# Side-chain replacements in a nanobody against a META domain-containing protein

A glutamate on one strand of the target, a META domain-containing protein, keeps unusual company for a charged residue: aromatic rings of the starting nanobody (VHH) rest against it. Small and hydrophobic residues lie nearby, along with further acidic side chains.

Target sequence: MKPLALAALFALPPLATACADETLTGYASGLYQLEEIDGEGFEWGATLDLSEAGRIAGQAPCNSYSAAQDAPYPWFQPGPIAATRRACLHLNGEAAFFKALSEMTLAEASGPVLILSNEAGREMVFRRSNGE

Starting nanobody: DVQLVESGGGLVQAGGSLRLSCAASGFTFSATFMYWGRQAPGKGREWVSGIVAKSGLTAYASSVKGRFTISRDNAKNTLYLQMNNLKPEDTALYYCARQFGSDGGLLTYWGQGTQVTVSS

Predicted complex (target, then binder):
Amino acid sequence: MKPLALAALFALPPLATACADETLTGYASGLYQLEEIDGEGFEWGATLDLSEAGRIAGQAPCNSYSAAQDAPYPWFQPGPIAATRRACLHLNGEAAFFKALSEMTLAEASGPVLILSNEAGREMVFRRSNGE
Amino acid sequence: DVQLVESGGGLVQAGGSLRLSCAASGFTFSATFMYWGRQAPGKGREWVSGIVAKSGLTAYASSVKGRFTISRDNAKNTLYLQMNNLKPEDTALYYCARQFGSDGGLLTYWGQGTQVTVSS
């Protein structure tokens, strides 16, 4: 068992804790595909790119998007979402994706699975694109 | 307090099967993502398989996909791993785990594990 908090307690120099980015990217790096919102499959497709610390990005049903995400894991607190402005037939699905994403407050990373959730019981399940 | 108790391990010949169980208590099992991990001697821990609480969506490490099946019984607070076509490289201490408790902390809880040994 290696809880992150225990490793940090034993690090004397500041660099002893530098082996992990403290944001979600440090625990769930890579490109993720959205599988479900609230237990229901997401028909239009969306991604969450966690390749850069302090940032989330990806492809929503119509538009690419990005936001700051500086909260330490397991907290998830995306800043305002900046998106391109393409018109397409799936804007209702895109609005649902952005609304759900903006409401999430917790993250759980486990193998290829990433779950975002909040205290209201909302949940988004992602799978890493190269995962099984 | 959280308890996870694994069972069902043993010695088996290559090609054989085992079914592992994990009895859970001290948390709302039916709302919790659960997973199996394993650790071979001298190796780091390897994520094996996980199962989402709400939908039952499953995921597998590539090394076990097609041979292992994770399942859960929420009425019995029990997680299962059916392991078929076992290989010597599957030899490891197997443990079930969860990452979050109701307190929202950065804790990984796992049991003491159950030993699986696959002879060639």

Every structure and every statement about binding here comes from computation, with nothing measured. Each variant is made from the best design so far, called the parent. Residues are numbered sequentially along each chain, without an antibody numbering scheme.

## F100M

The binder's Phe100, in CDR3, rests against the target's Pro74, Ala107 and Glu108. F100M exchanges its ring for a flexible chain. Versus the parent, this variant is predicted to bind far worse.

No reliable pose emerges, so the methionine's contacts are unknown. The starting interface probably needs the broad, rigid face of the ring.

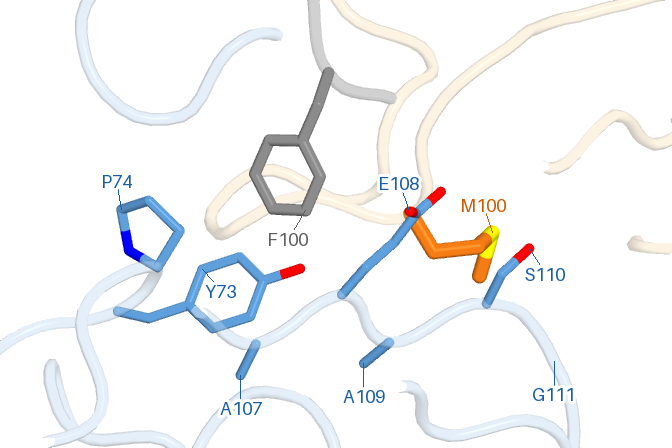
F100M laid onto the parent's pose near target Pro74, Ala107 and Glu108, with the old side chain gray, the new one orange and target residues blue. Throughout, dashed lines are the polar contacts of just the one model drawn; the discussion ignores those that don't recur across predictions.

## Y35H

Tyr35, in the binder's CDR1, only grazes the target's Ser110. The binder with Y35H is a much weaker predicted hit than the parent.

It cannot be placed on the target with confidence. So slight a contact does not explain the loss, though the large ring may support neighboring binder residues.

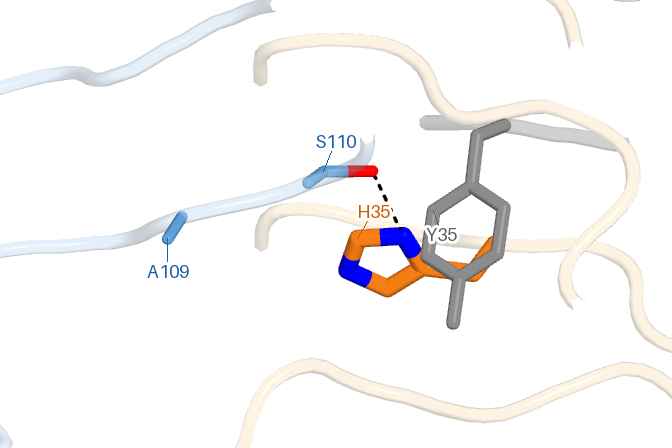
Y35H beside target Ala109 and Ser110.

## F100L and G104Y

F100L replaces the binder ring that lies on target Pro74, Ala107 and Glu108, while G104Y enlarges a CDR3 glycine with no lasting target contact. Grafting both onto the parent greatly loosens its predicted grip.

The pose becomes uncertain. Leucine, like methionine, may be a poor substitute for the ring, but the added tyrosine could also be responsible.

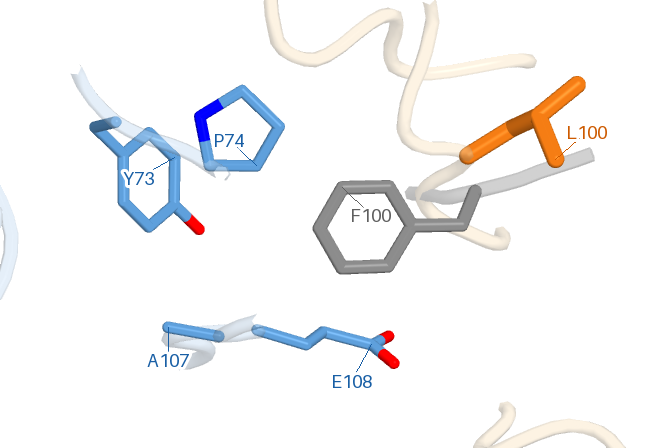
F100L with target Tyr73, Pro74, Ala107 and Glu108.

## F33L

The binder's Phe33, in CDR1, covers the target's strand residues Glu108, Ser110, Val113 and Ile115. Once F33L is in place, the binder is expected to hold the target far more loosely.

No convincing complex is found. Leucine is still hydrophobic, but it is probably too small and the wrong shape to span this patch.

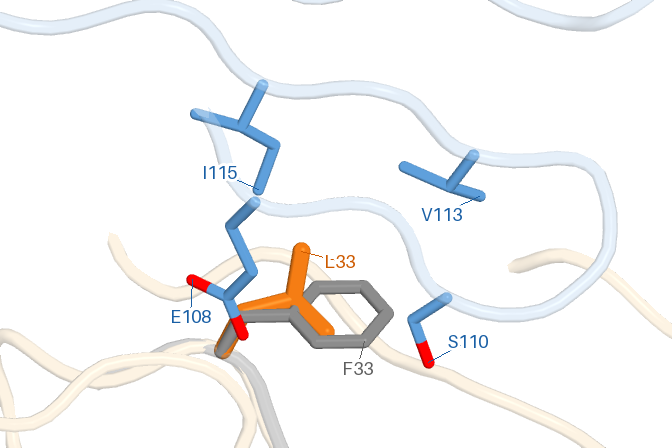
F33L laid onto the parent's pose against target Glu108, Ser110, Val113 and Ile115.

## T58K and G101L

In the binder's CDR2, Thr58 hydrogen-bonds through its backbone to the target's Arg127. Gly101, in CDR3, has no stable partner. If T58K and G101L are introduced together, binding is predicted to improve greatly.

Lys58 keeps the backbone bond, and Leu101 now lies against the target's Trp75 and Leu106. The pose shifts: binder Gln99 loses its hydrogen bond to target Tyr73, and binder Phe100 leaves target Pro74 and Ala107. Burying new hydrophobic surface plausibly outweighs those losses, although neither replacement is tested alone. This variant becomes the parent.

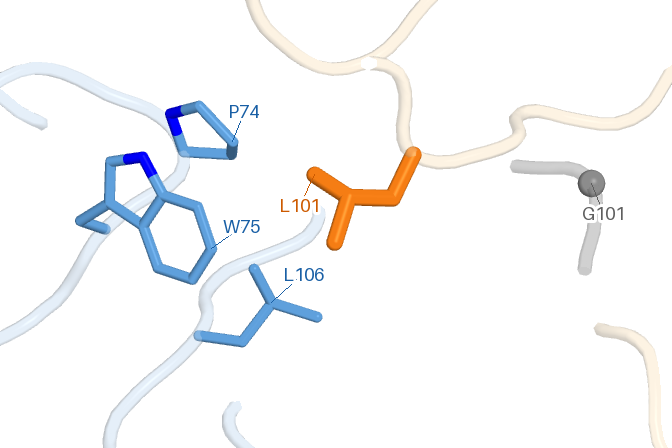
G101L near target Pro74, Trp75 and Leu106, with the old binder laid onto the new pose.

## A59Q

Ala59, in the binder's CDR2, lightly brushes the target's Pro112, Val113 and Arg127. A59Q puts a longer, polar side chain there. Compared with the new parent, it binds far worse in the prediction.

The variant has no dependable pose. Alanine's light contacts may mark a tight space with no room for glutamine.

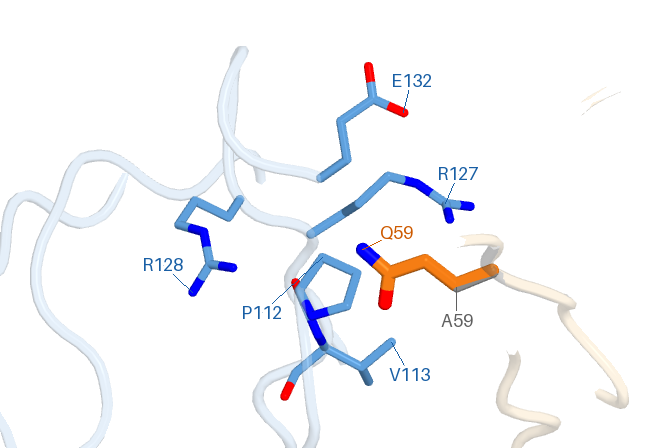
A59Q laid onto the parent's pose near target Pro112, Val113 and Arg127.

## L57Y and A59D

The binder's Leu57, in CDR2, lies against target Glu35 and Glu36, while Ala59 skims target Pro112, Val113 and Arg127. With L57Y and A59D, the binder is a far weaker computed hit than the parent.

Its placement is unresolved. Both replacements add bulk, and aspartate brings a charge that is costly to bury, so either could disturb the fit.

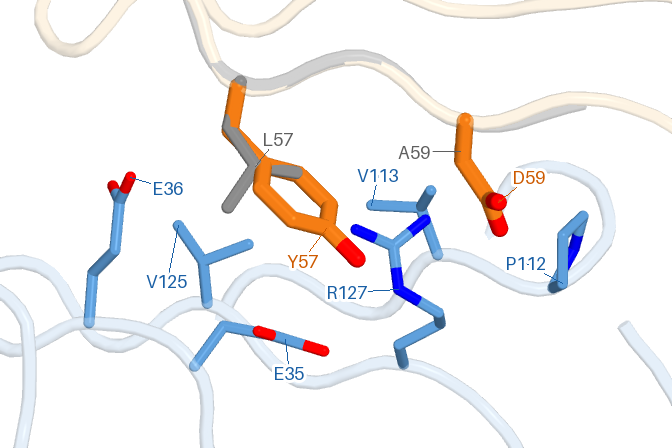
L57Y and A59D laid onto the parent's pose among target Glu35, Glu36, Pro112, Val113 and Arg127.

## L57N

L57N changes only the binder leucine that rests on target Glu35 and Glu36, substituting a polar residue of similar size. Grafting it onto the parent sharply loosens the modelled grip.

No trustworthy pose remains. Glutamates have nonpolar stems beneath their charged tips, and leucine probably covers these better than asparagine can.

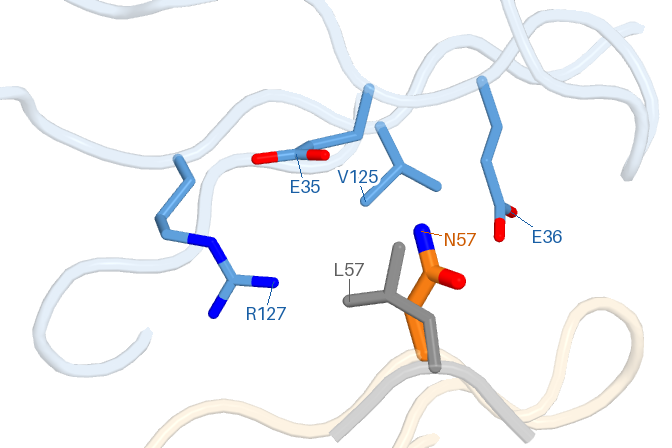
L57N laid onto the parent's pose beside target Glu35, Glu36, Val125 and Arg127.

## A31S

Ala31, in the binder's CDR1, makes no consistent contact with the target. Once A31S adds a hydroxyl there, the binder is predicted to bind more tightly.

Ser31 has no regular target partner either, so the contacts do not explain the gain. An effect on the loop's shape or hydration is possible. A31S is carried forward into the parent.

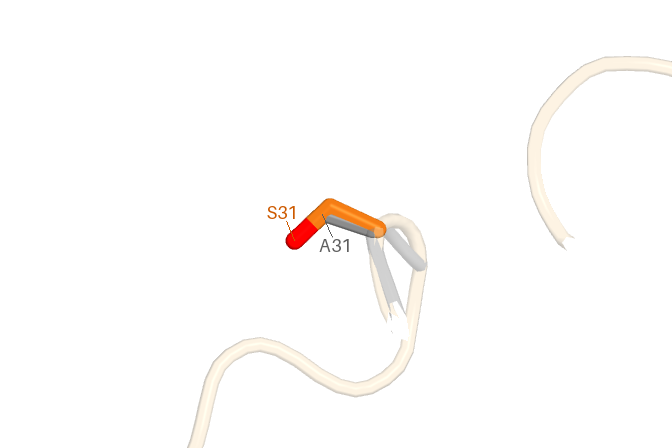
A31S with the old binder laid onto the new pose and no target residue close enough to draw.

## L57R

L57R places a positive charge where the binder's leucine meets target Glu35 and Glu36. If it is introduced, binding is expected to weaken greatly.

The complex is too uncertain to show any salt bridge. Arginine might seem a natural partner for glutamates, but this result and L57N together suggest that the position depends on compact hydrophobic packing.

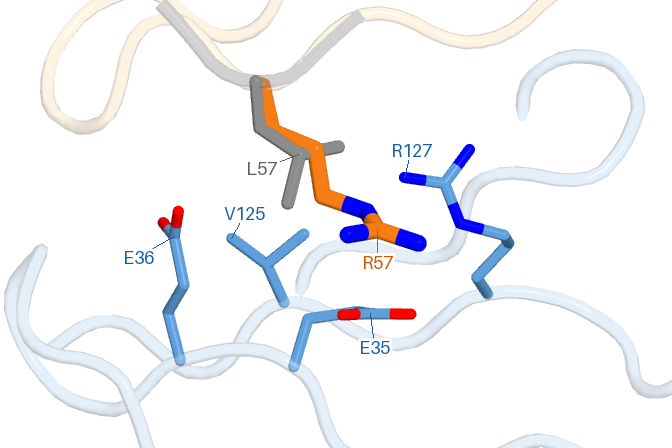
L57R laid onto the parent's pose near target Glu35, Glu36, Val125 and Arg127.

## Q99N

In the parent's CDR3, Gln99 leans on target Glu108 and hydrogen-bonds to the backbone of target Ala109. Q99N shortens it by one methylene group. Versus the parent, the variant is predicted to bind better.

Asn99 stays against Glu108 and now hydrogen-bonds to it, giving up the bond to Ala109. The shorter chain may position its amide well while having less flexibility to lose on binding. This variant becomes the parent.

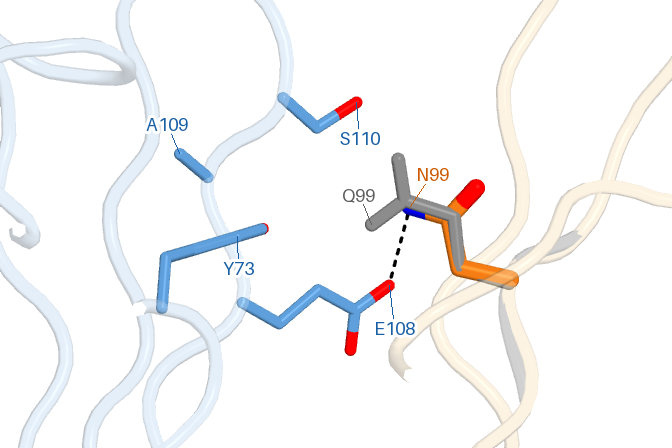
Q99N with target Tyr73, Glu108, Ala109 and Ser110.

## S55T

Ser55, in the binder's CDR2, hydrogen-bonds to the target's Glu36. S55T keeps the hydroxyl and adds a methyl group. The resulting binder is a much weaker predicted hit than the parent.

Thr55 retains the bond and also presses against target Glu36 and Gly39, so no lost contact accounts for the result. The methyl may crowd the site or strain the binder's loop. Added contact need not mean a better fit.

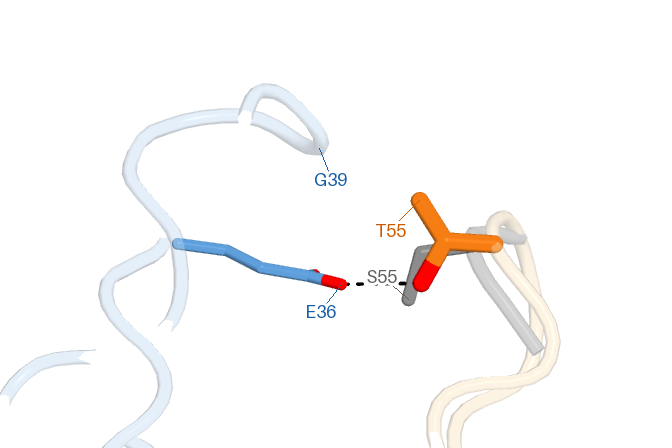
S55T beside target Glu36 and Gly39, with the old binder laid onto the new pose.

## F33H and N99D

The parent's Phe33 covers target Ser110, Val113 and Ile115, and its Asn99 bonds to target Glu108. Grafting F33H and N99D onto it is predicted to loosen its grip severely.

No clear binding pose results. Histidine offers less hydrophobic surface than phenylalanine, and aspartate would set a negative charge beside Glu108. Both are plausible causes, and this variant cannot separate them.

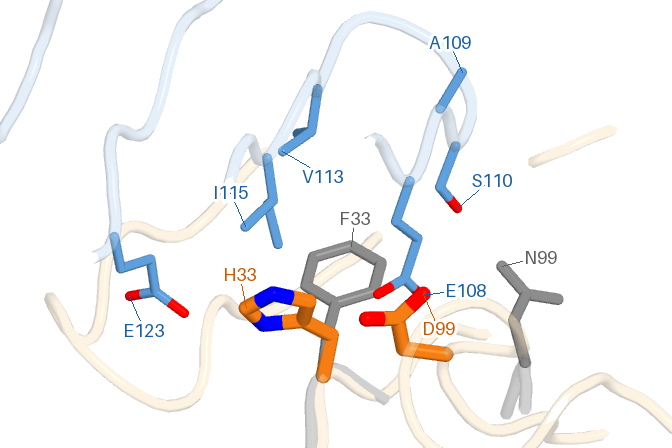
F33H and N99D laid onto the parent's pose near target Glu108, Ser110, Val113 and Ile115.

## N99M and L101G

N99M removes the binder amide that bonds to target Glu108, and L101G removes the side chain lying on target Trp75 and Leu106. Once both are made, the modelled binder holds the target far more loosely.

Its position on the target is uncertain. The loss fits a useful role for either the hydrogen bond or the leucine, without showing which matters more.

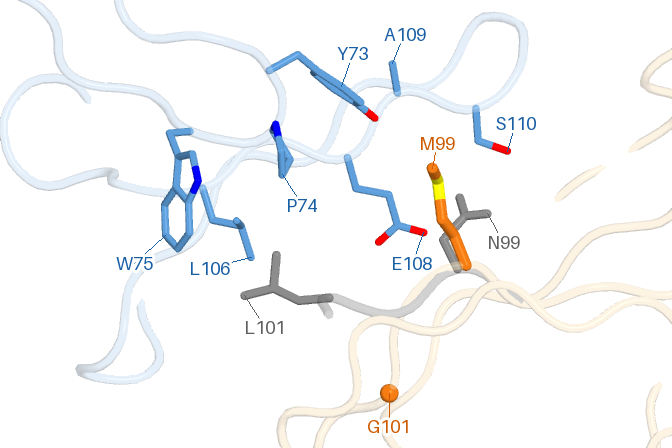
N99M and L101G laid onto the parent's pose near target Trp75, Leu106 and Glu108.

## Y35T and G105Y

The binder's Tyr35 just reaches target Ser110, and its Gly105, in CDR3, brushes target Pro74. If Y35T and G105Y are introduced, predicted binding weakens greatly.

The variant settles into no reliable pose. Threonine may remove support supplied by a large ring, as suspected for Y35H, while tyrosine in place of glycine could crowd or reshape CDR3.

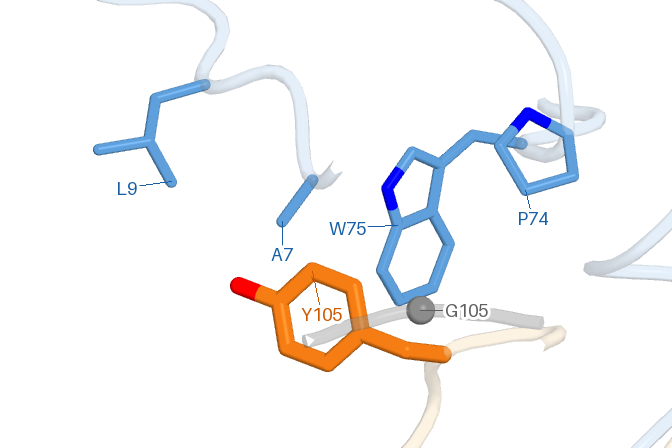
G105Y with target Ala7, Leu9, Pro74 and Trp75.

## Y35W and L57I

Y35W enlarges the binder ring that grazes target Ser110, and L57I moves the branch point of the side chain on target Glu35 and Glu36. Versus the parent, the pair is predicted to bind worse.

Trp35 still only skims Ser110, while Ile57 keeps both glutamate contacts and reaches target Val125. Retaining a large aromatic and an aliphatic residue may be why the loss is milder than with other replacements at these positions. The contacts do not reveal which change is costly.

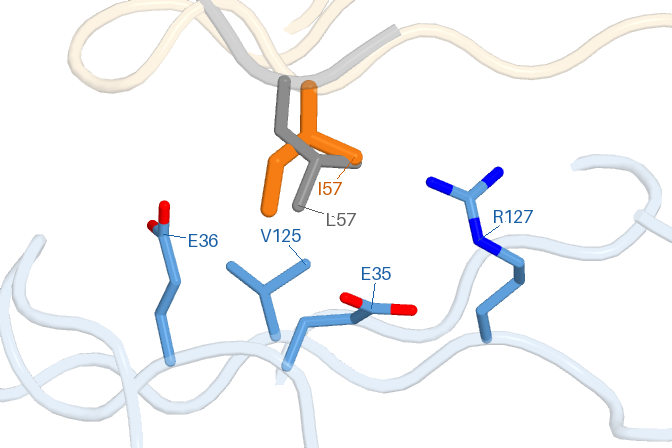
L57I with target Glu35, Glu36, Val125 and Arg127.

## The resulting design

The best design of the series carries A31S, T58K, Q99N and G101L. It is predicted to bind far better than the starting nanobody, and its interface is modelled with confidence.

Final sequence: DVQLVESGGGLVQAGGSLRLSCAASGFTFSSTFMYWGRQAPGKGREWVSGIVAKSGLKAYASSVKGRFTISRDNAKNTLYLQMNNLKPEDTALYYCARNFLSDGGLLTYWGQGTQVTVSS

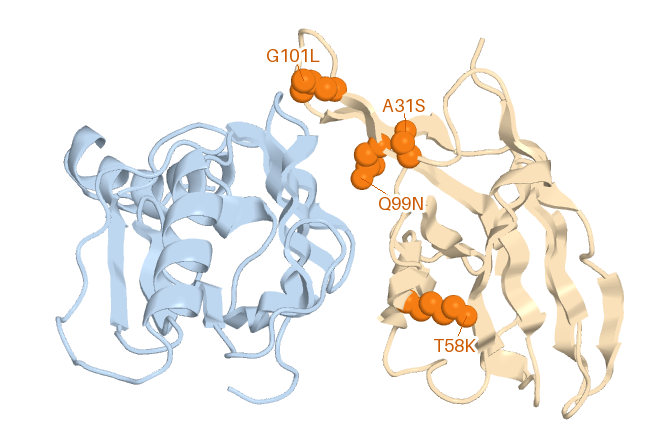
The whole final complex, with the target pale blue, the binder pale orange and the side chains that differ from the start as orange spheres.

## What this target wants from a binder

The predictions favor well-fitted hydrophobic side chains on the binder: Phe33 over target Val113 and Ile115, Leu57 against target Glu35 and Glu36, and Leu101 on target Trp75 and Leu106. The gain with Leu101 is seen only alongside Lys58, whose backbone bonds to target Arg127. The binder's Trp47, Val52 and Leu106 also form part of the interface, but no variant tests them.

For hydrogen bonds, the predictions favor short, neutral binder residues, with Ser55 facing target Glu36 and Asn99 facing target Glu108. They also prefer the binder's small Ala59, aromatic Tyr35 and polar Ser31, although these touch the target little or not at all. Phe100 is worth keeping, on evidence that comes only from the starting pose.

The changes to avoid, by these predictions, are smaller residues in place of the binder's tested aromatics, extra bulk at positions 55 and 59, and polar or charged residues at position 57, even when the charge appears to complement the target.